# Shaping a minibinder against leucyl/phenylalanyl-tRNA--protein transferase

The target was leucyl/phenylalanyl-tRNA--protein transferase, a bacterial enzyme that marks proteins for degradation by adding leucine or phenylalanine to their N termini. The site comprised a helix near the target's N terminus and another near its C terminus, with neighbouring loops and strands.

Target sequence: MTDRLSAQLLLAGYAQGIFPMAESRETLELHWFDPPHRGIVPLDKFHISRSLAKEIRREDFTITINRAFRGVVECCANREETWINGALFDLYDELHAAGFAQSVEVWDGPRLTGGLFGITMGGAFCGESMFSARRSGSKIAIAYTVDRLRQAGFVLFDTQYITPHLATLGGIEVTRMEYRTRLAAALYLDAEFTAPQIPTAQLLLQRMTQTS

Starting minibinder, 68 residues long: MRERFESLSKEEQEVLIEIGKIAAKMNGEELIKFAQEYPMSDETRDRAISFFINNPKGFVEFIEEYLQ

Predicted structure:
């Protein structure tokens, strides 16, 4: 048997609270990680700054889901350092075709200017990566993703690790044990990422300010 | 789920029971090792894992009840 993962085995790992990464784009090897602290975005405490709210209110962008999944993954992988190698590209495409991987796109006319993608399992969204090619592009993508996750009944937005960028949006770390508890609860749910409609900027902002 | 499980071959049932036991412990490293090292066909492995990932939590609960 080869050391290569199948899409099914990849999902099984996520369902058990571990995740894979490549050491660099050039390597073919993937390593499984189970860190003692895990990053999440609390869906009930997501923070939109006044400046981000102003950007969203301008609504000079269009939001879609699953329109350009491969394009989003490619934009995420074009960063200087990335854990996304060719093997993961193929697995993400397979997961997407099977309904277990989703993307959110931020458009400026025909141009893809921001986005993110992740894995969905029950009520868990495992955010894999994001990119920005406009002012606040990734923050806009996250805001619309959080709204969608809330509306669809998700309870866990996993980010693997916390970053300073995610912390400004309310991202936190939880212990491995707390993460596993949240994951187990999320897997019991039957949330549907594609079910909600994309809100207007006004509605999104009303929903986000009501929770704070 | 019982009816679907009982319609599987004995080999597939044994694989699923082991996956359920490992998953109940939430031990992802052990799950990956089992899936890669246990002597079974690629077809059996893929089918058994696909059965599990369709409803991981519900499957673990089913296996725990089945083994009582």
């Amino acid at each position: 048997m080869t050391d290569r993962l199948s899409a099914q085995l990849l999902l099984a790992g996520y369902a058990q609270g571990i995740f894979p990464m490549a050491e660099s784009r050039e390597t073919l090897e993937l390593h499984w990680f189970d860190p003692p602290h895990r990053g999440i975005v609390p869906l009930d405490k997501f923070h939109i700054s006044r400046s981000l709210a102003k950007e969203i209110r301008r609504e000079d962008f269009t939001i879609t889901i699953n329109r350009a999944f491969r394009g989003v993954v490619e934009c995420c992988a074009n960063r200087e350092e990335t854990w996304i190698n060719g093997a993961l590209f193929d697995l993400y495409d397979e997961l997407h075709a099977a309904g277990f991987a989703q993307s959110v796109e931020v458009w400026d006319g025909p141009r893809l200017t921001g986005g993110l993608f992740g894995i969905t399992m029950g009520g868990a969204f495992c955010g894999e990566s994001m990119f920005s090619a406009r002012r606040s592009g990734s923050k806009i993508a996250i805001a619309y993703t959080v709204d969608r996750l809330r509306q669809a009944g998700f309870v866990l937005f996993d980010t693997q690790y916390i970053t300073p960028h995610l912390a400004t949006l309310g991202g936190i770390e939880v212990t491995r044990m707390e993460y596993r508890t949240r994951l187990a609860a999320a897997l019991y749910l039957d949330a549907e990422f594609t079910a909600p409609q994309i809100p207007t900027a006004q509605l999104l902002l009303q929903r986000m300010t009501q929770t704070s | 789920m019982r009816e679907r499980f009982e319609s599987l071959s004995k080999e597939e049932q044994e694989v699923l029971i082991e996956i359920g036991k490992i998953a109940a412990k939430m031990n992802g490293e052990e799950l990956i090792k089992f899936a890669q090292e246990y002597p079974m066909s690629d077809e059996t492995r893929d089918r058994a894992i696909s059965f599990f990932i369709n409803n991981p939590k519900g499957f673990v609960e089913f296996i725990e009840e089945y083994l009582q």

All structures and binding effects described here came from computational prediction, and none was measured at the bench.

At the start, binder helices 3 and 4 lay against the target's N-terminal helix, from Q8 to Q16, while binder loops reached the target's R180, L183 and Y188. Each variant made one replacement in the binder and was compared with the template, meaning the best design up to that point.

## The loops flanking the central helices

With P56L, predicted affinity rose sharply. Proline, in the loop after binder helix 4, had rested on the target's A15. Leucine kept that contact and also reached the target's M121, probably filling a hydrophobic patch more completely. Elsewhere, binder M26 met target A184, binder G28 formed a backbone-to-backbone hydrogen bond with target Q16, and binder K57 made a salt bridge with target D190. This variant became the template.

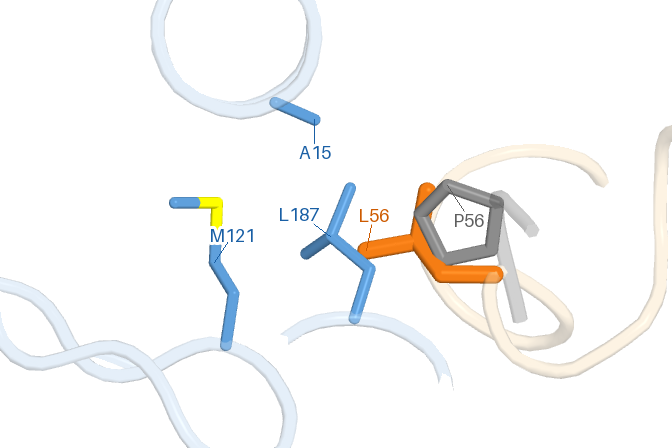
P56L beside target A15, M121 and L187, with the old side chain in gray, the new one in orange and the target's residues in blue. The close-ups each come from a single predicted structure, whose polar contacts are dashed; only those that persist from model to model count as bonds in the text.

The M26N variant was predicted to bind worse and was set aside. In the loop before binder helix 3, methionine had spanned the target's Q16, R180, L183 and A184. Asparagine reached only R180, though it added a hydrogen bond involving the backbone. Binder N27 and G28 lost their hydrogen bonds to target Q16, and binder L31 left target A12. A long nonpolar side chain seemed better suited to bridging the target's helices.

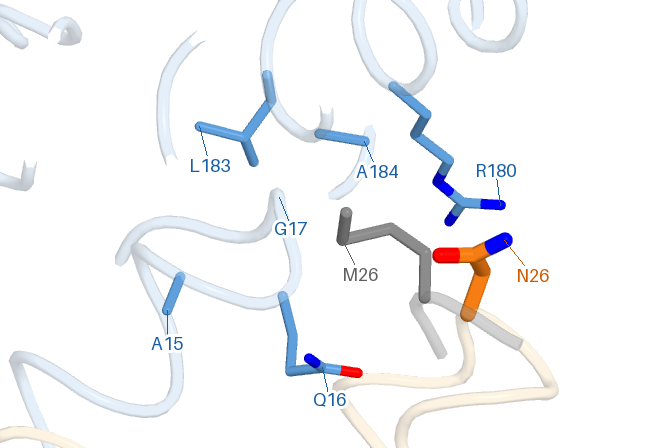
M26N with target Q16, R180, L183 and A184.

G28S was predicted to be severely damaging, so glycine stayed. At the start of binder helix 3, its backbone had hydrogen-bonded to that of target Q16. With serine, the binder could not be placed reliably on the target. Glycine fits tight spaces and unusual backbone angles, and either property may have mattered here.

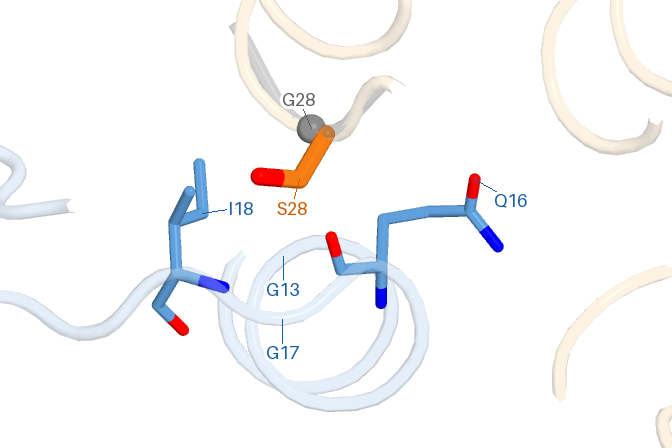
G28S laid onto the template's pose, near target G13, Q16, G17 and I18.

## Along the target's N terminus and adjoining helix

E37H left predicted affinity essentially unchanged and was not carried forward. The glutamate on binder helix 3 had leaned on the target's M1, whereas histidine found no lasting partner. Chain ends are often mobile, which may explain why this contact was worth little.

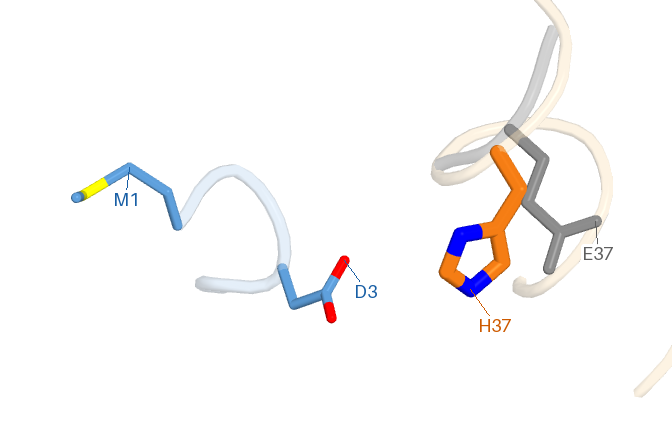
E37H near target M1 and D3.

F52A was expected to give a much weaker binder and was dropped. The phenylalanine on binder helix 4 had covered the target's A12, and without its ring no dependable binding arrangement emerged. A small target residue such as alanine probably needed a bulky partner to close the space between the helices.

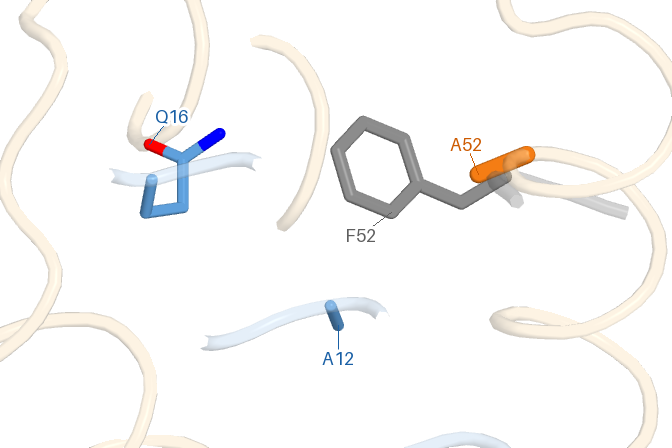
F52A opposite target A12 and Q16.

After R45E, predicted affinity fell steeply, and the template stood. The arginine on binder helix 4 had only grazed the target's M1 and T2, yet glutamate left the binder's position uncertain. Such faint contacts did not explain the loss. One possibility was that another negative charge beside the binder's own D42 and D46 unsettled the helix.

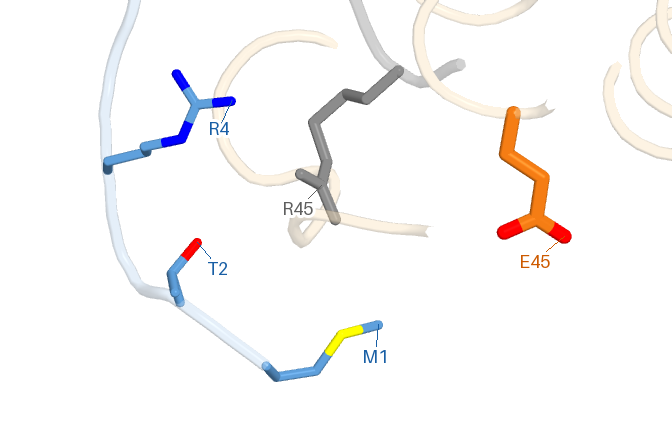
R45E laid onto the template's pose, near target M1, T2 and R4.

R45Q, at the same position, was predicted to bind better and became the template. Glutamine only brushed the target's R4 and L9, while binder N27 lost its hydrogen bond to target Q16 and binder L56 slipped off target M121. The contacts therefore offered no clear explanation. A neutral side chain may have avoided both arginine's repulsion from target R4 and glutamate's repulsion from nearby binder aspartates.

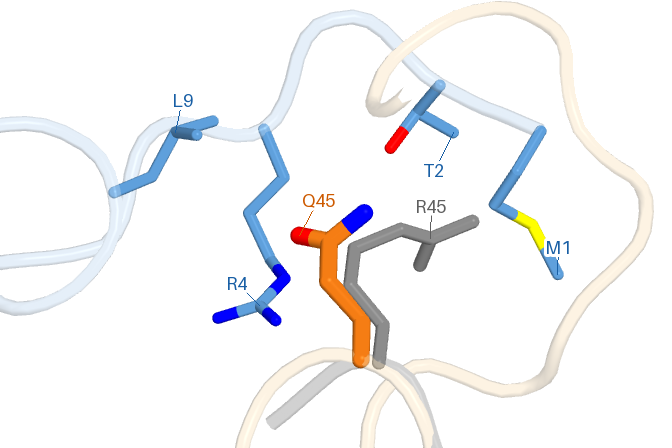
R45Q with target M1, T2, R4 and L9.

## Around the target's Q16

The F52Y variant was superior by the score and took over as the template. Tyrosine still covered the target's A12, extended to its A15 and hydrogen-bonded to its Q16. The contacts of binder N27 with target Q16 and of binder L56 with target M121 also returned. Read alongside F52A, this suggested that the ring supplied necessary bulk, while the hydroxyl made use of a polar partner at the edge of the patch.

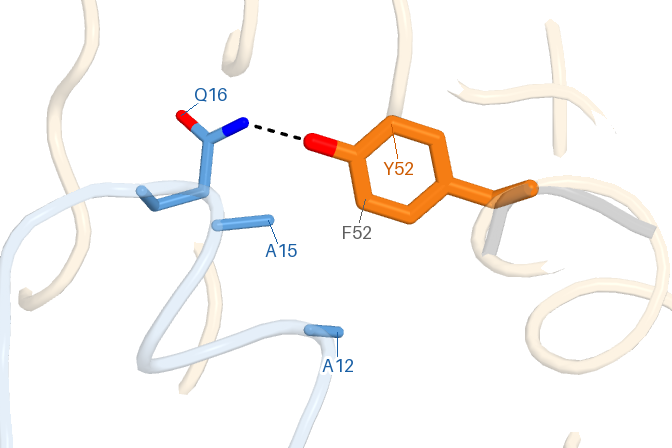
F52Y facing target A12, A15 and Q16.

With I22V, predicted affinity fell a long way, so isoleucine was retained. Both side chains, on binder helix 2, made only glancing contact with the target's Q16, but in the variant binder L56 lost target M121. The direct contacts did not account for so large an effect. Removing a methyl group may have loosened the binder's own packing.

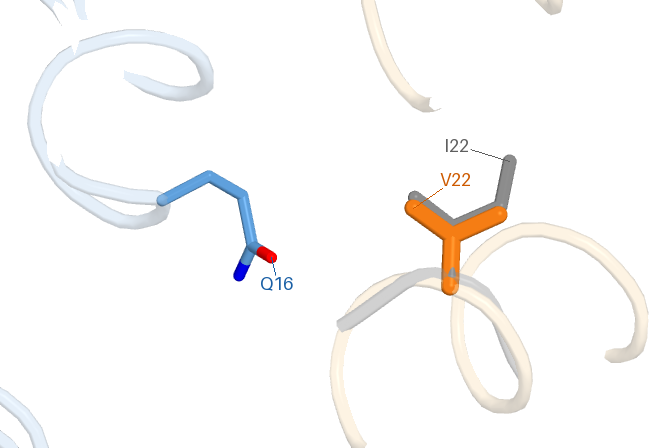
I22V near target Q16.

A23V, one position along, was far inferior by the score and was discarded. Alanine had scarcely reached the target's Q16, and the valine variant had no trustworthy placement. Valine is larger, branches close to the backbone and favors helices less than alanine, so crowding or distortion of binder helix 2 was a plausible cause.

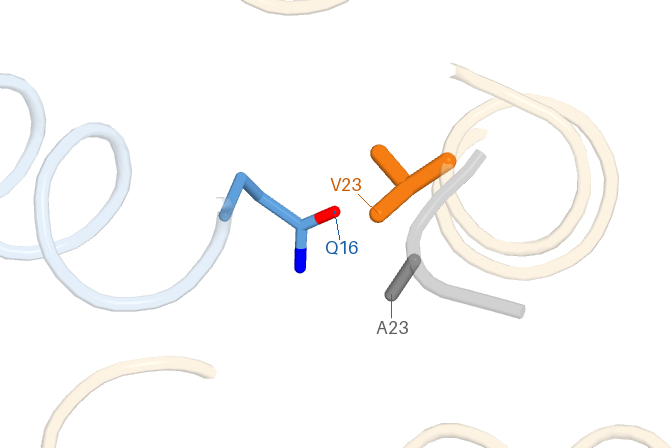
A23V laid onto the template's pose, near target Q16.

## The target's stretch from M1 to L9

D46S was expected to make a weaker binder, and aspartate was kept. From binder helix 4 it had formed a salt bridge with the target's R4, whereas serine held no consistent contact. Binder D42 also stopped resting against that arginine, binder E37 left target M1, and binder N27 lost its bond to target Q16. A negative charge at position 46 apparently helped to hold the target's N-terminal segment.

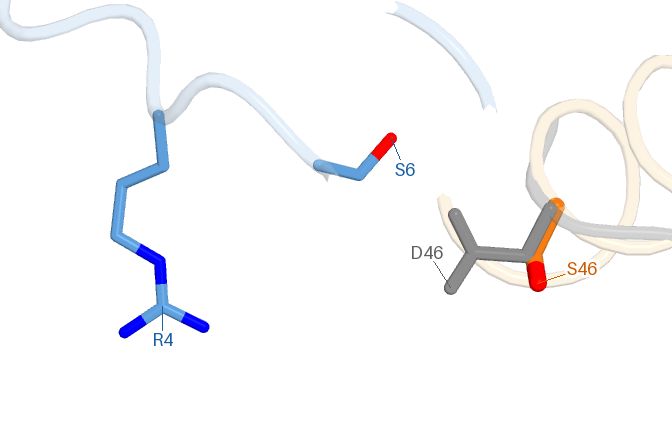
D46S beside target R4 and S6.

I49L raised predicted affinity and was carried into the template. Leucine sat against the target's Q8 and L9, just as isoleucine had, and binder I53, one helical turn away, now reached the target's F100. Since the two side chains have the same size, the gain probably came from shape: leucine branches farther from the backbone and tends to sit more comfortably in a helix.

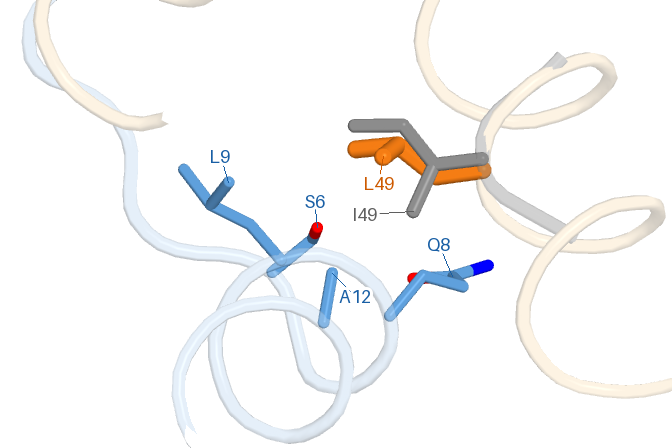
I49L with target S6, Q8, L9 and A12.

Q36E was predicted to be tolerated, with no clear gain, and the template did not change. The glutamine on binder helix 3 had touched the target's M1, while glutamate had no stable partner. Binder S50 also lost a hydrogen bond to target Q8. Neither contact appeared to contribute much.

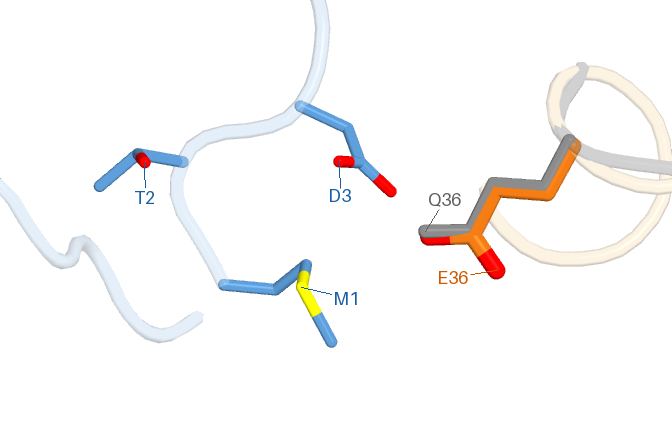
Q36E near target M1, T2 and D3.

## Binder helix 4 and the residues beyond it

The V60I variant was predicted to bind about as well as the template and was not adopted. On binder helix 5, neither valine nor isoleucine kept in contact with the target, consistent with an extra methyl group making little difference.

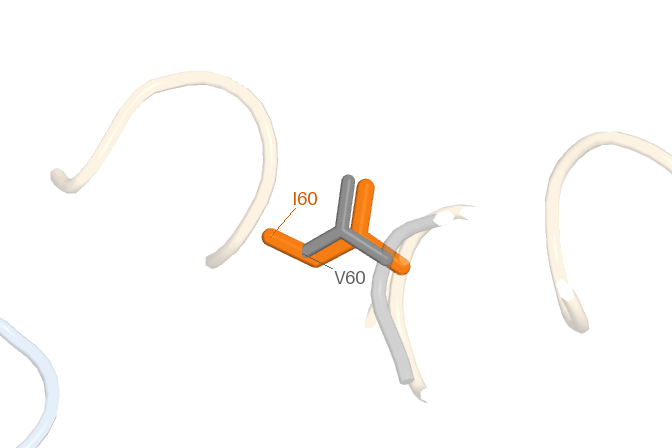
V60I, with no target residue close enough to be drawn.

K57W sent predicted affinity sharply down, so lysine remained. From its loop, the lysine had lain against the target's Y188 and D190 and formed a salt bridge with the latter. Tryptophan stayed on target Y188 and hydrogen-bonded to its backbone, but lost target D190. The charge pair seemed to matter more here than a large aromatic surface.

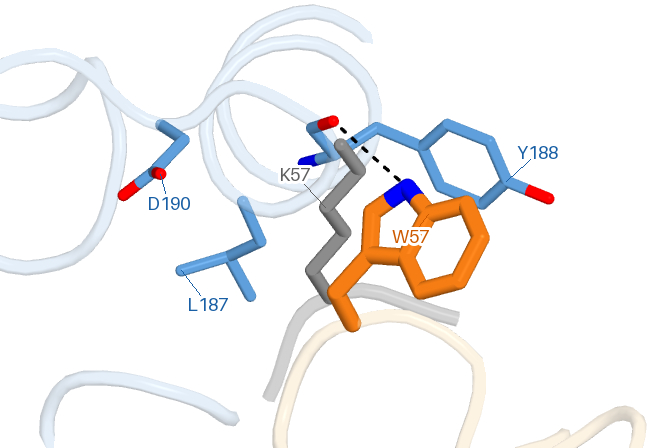
K57W beside target L187, Y188 and D190.

The N54M variant was predicted to bind much worse and was rejected. Asparagine, at the end of binder helix 4, had only skimmed the target's F100. Methionine settled against that ring, but the binder as a whole shifted. The added hydrophobic contact may have come at the expense of the wider fit.

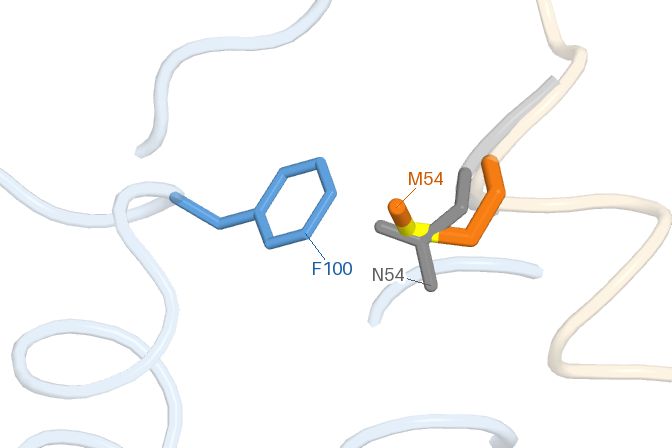
N54M next to target F100.

I53V was about level with the template by the score, and isoleucine stayed. It had contacted the target's Q8, L11, A12 and F100, of which valine kept L11 and A12. Binder N54 now rested on target F100, and binder S50 lost its hydrogen bond to target Q8. Covering the target's L11 and A12 appeared to be the main job of position 53.

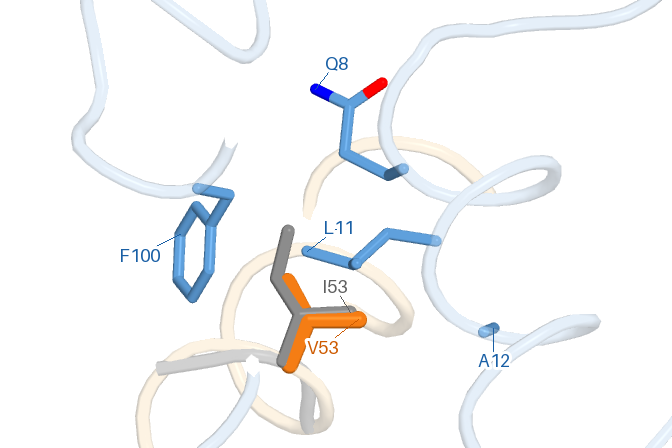
I53V with target Q8, L11, A12 and F100.

Q45E was predicted to be highly damaging and was not kept. Glutamine had been in only marginal contact with the target's R4, yet with glutamate no reliable complex was modelled. The two side chains are nearly identical in shape, so this result, like R45E, pointed to negative charge as the problem, despite the nearby target arginine.

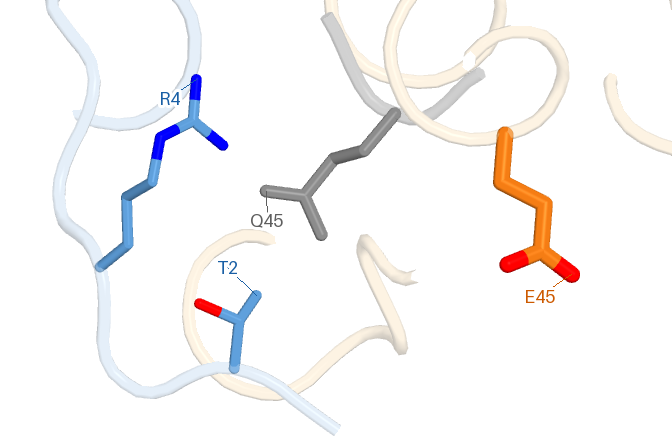
Q45E laid onto the template's pose, near target T2 and R4.

## The interface as a whole

The best design combined P56L, R45Q, F52Y and I49L. It was predicted to bind far better than the starting minibinder, and its interface was modelled with confidence.

Final sequence: MRERFESLSKEEQEVLIEIGKIAAKMNGEELIKFAQEYPMSDETQDRALSFYINNLKGFVEFIEEYLQ

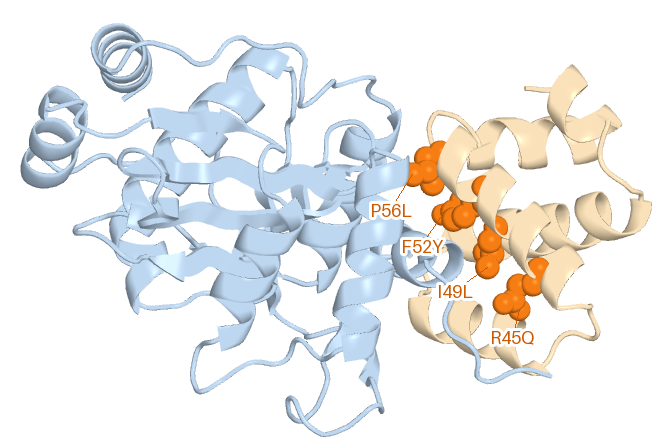
The whole final complex, with the target in pale blue, the binder in pale orange and the side chains that differ from the start as orange spheres.

The predictions favored a largely hydrophobic binder face over the target's L9, L11, A12 and A15. It included leucine at binder position 49, a branched nonpolar residue at 53, leucine at 56 reaching target M121, and an aromatic ring at 52, preferably a tyrosine able to hydrogen-bond to target Q16. Binder L31, I32 and A35 completed this face but were never varied. Around it, the predictions preferred methionine at binder position 26, neutral glutamine at 45, aspartate at 46 opposite target R4, and lysine at 57 opposite target D190.

Binder positions 36, 37 and 60 were predicted to tolerate the replacements tried. The predictions argued against enlarging binder G28 or A23, trimming its I22, removing the ring at 52, placing glutamate at 45 or methionine at 54, and giving up the salt bridges at 46 and 57. Several of these positions hardly met the target, so light contact was no assurance that a residue could be changed freely.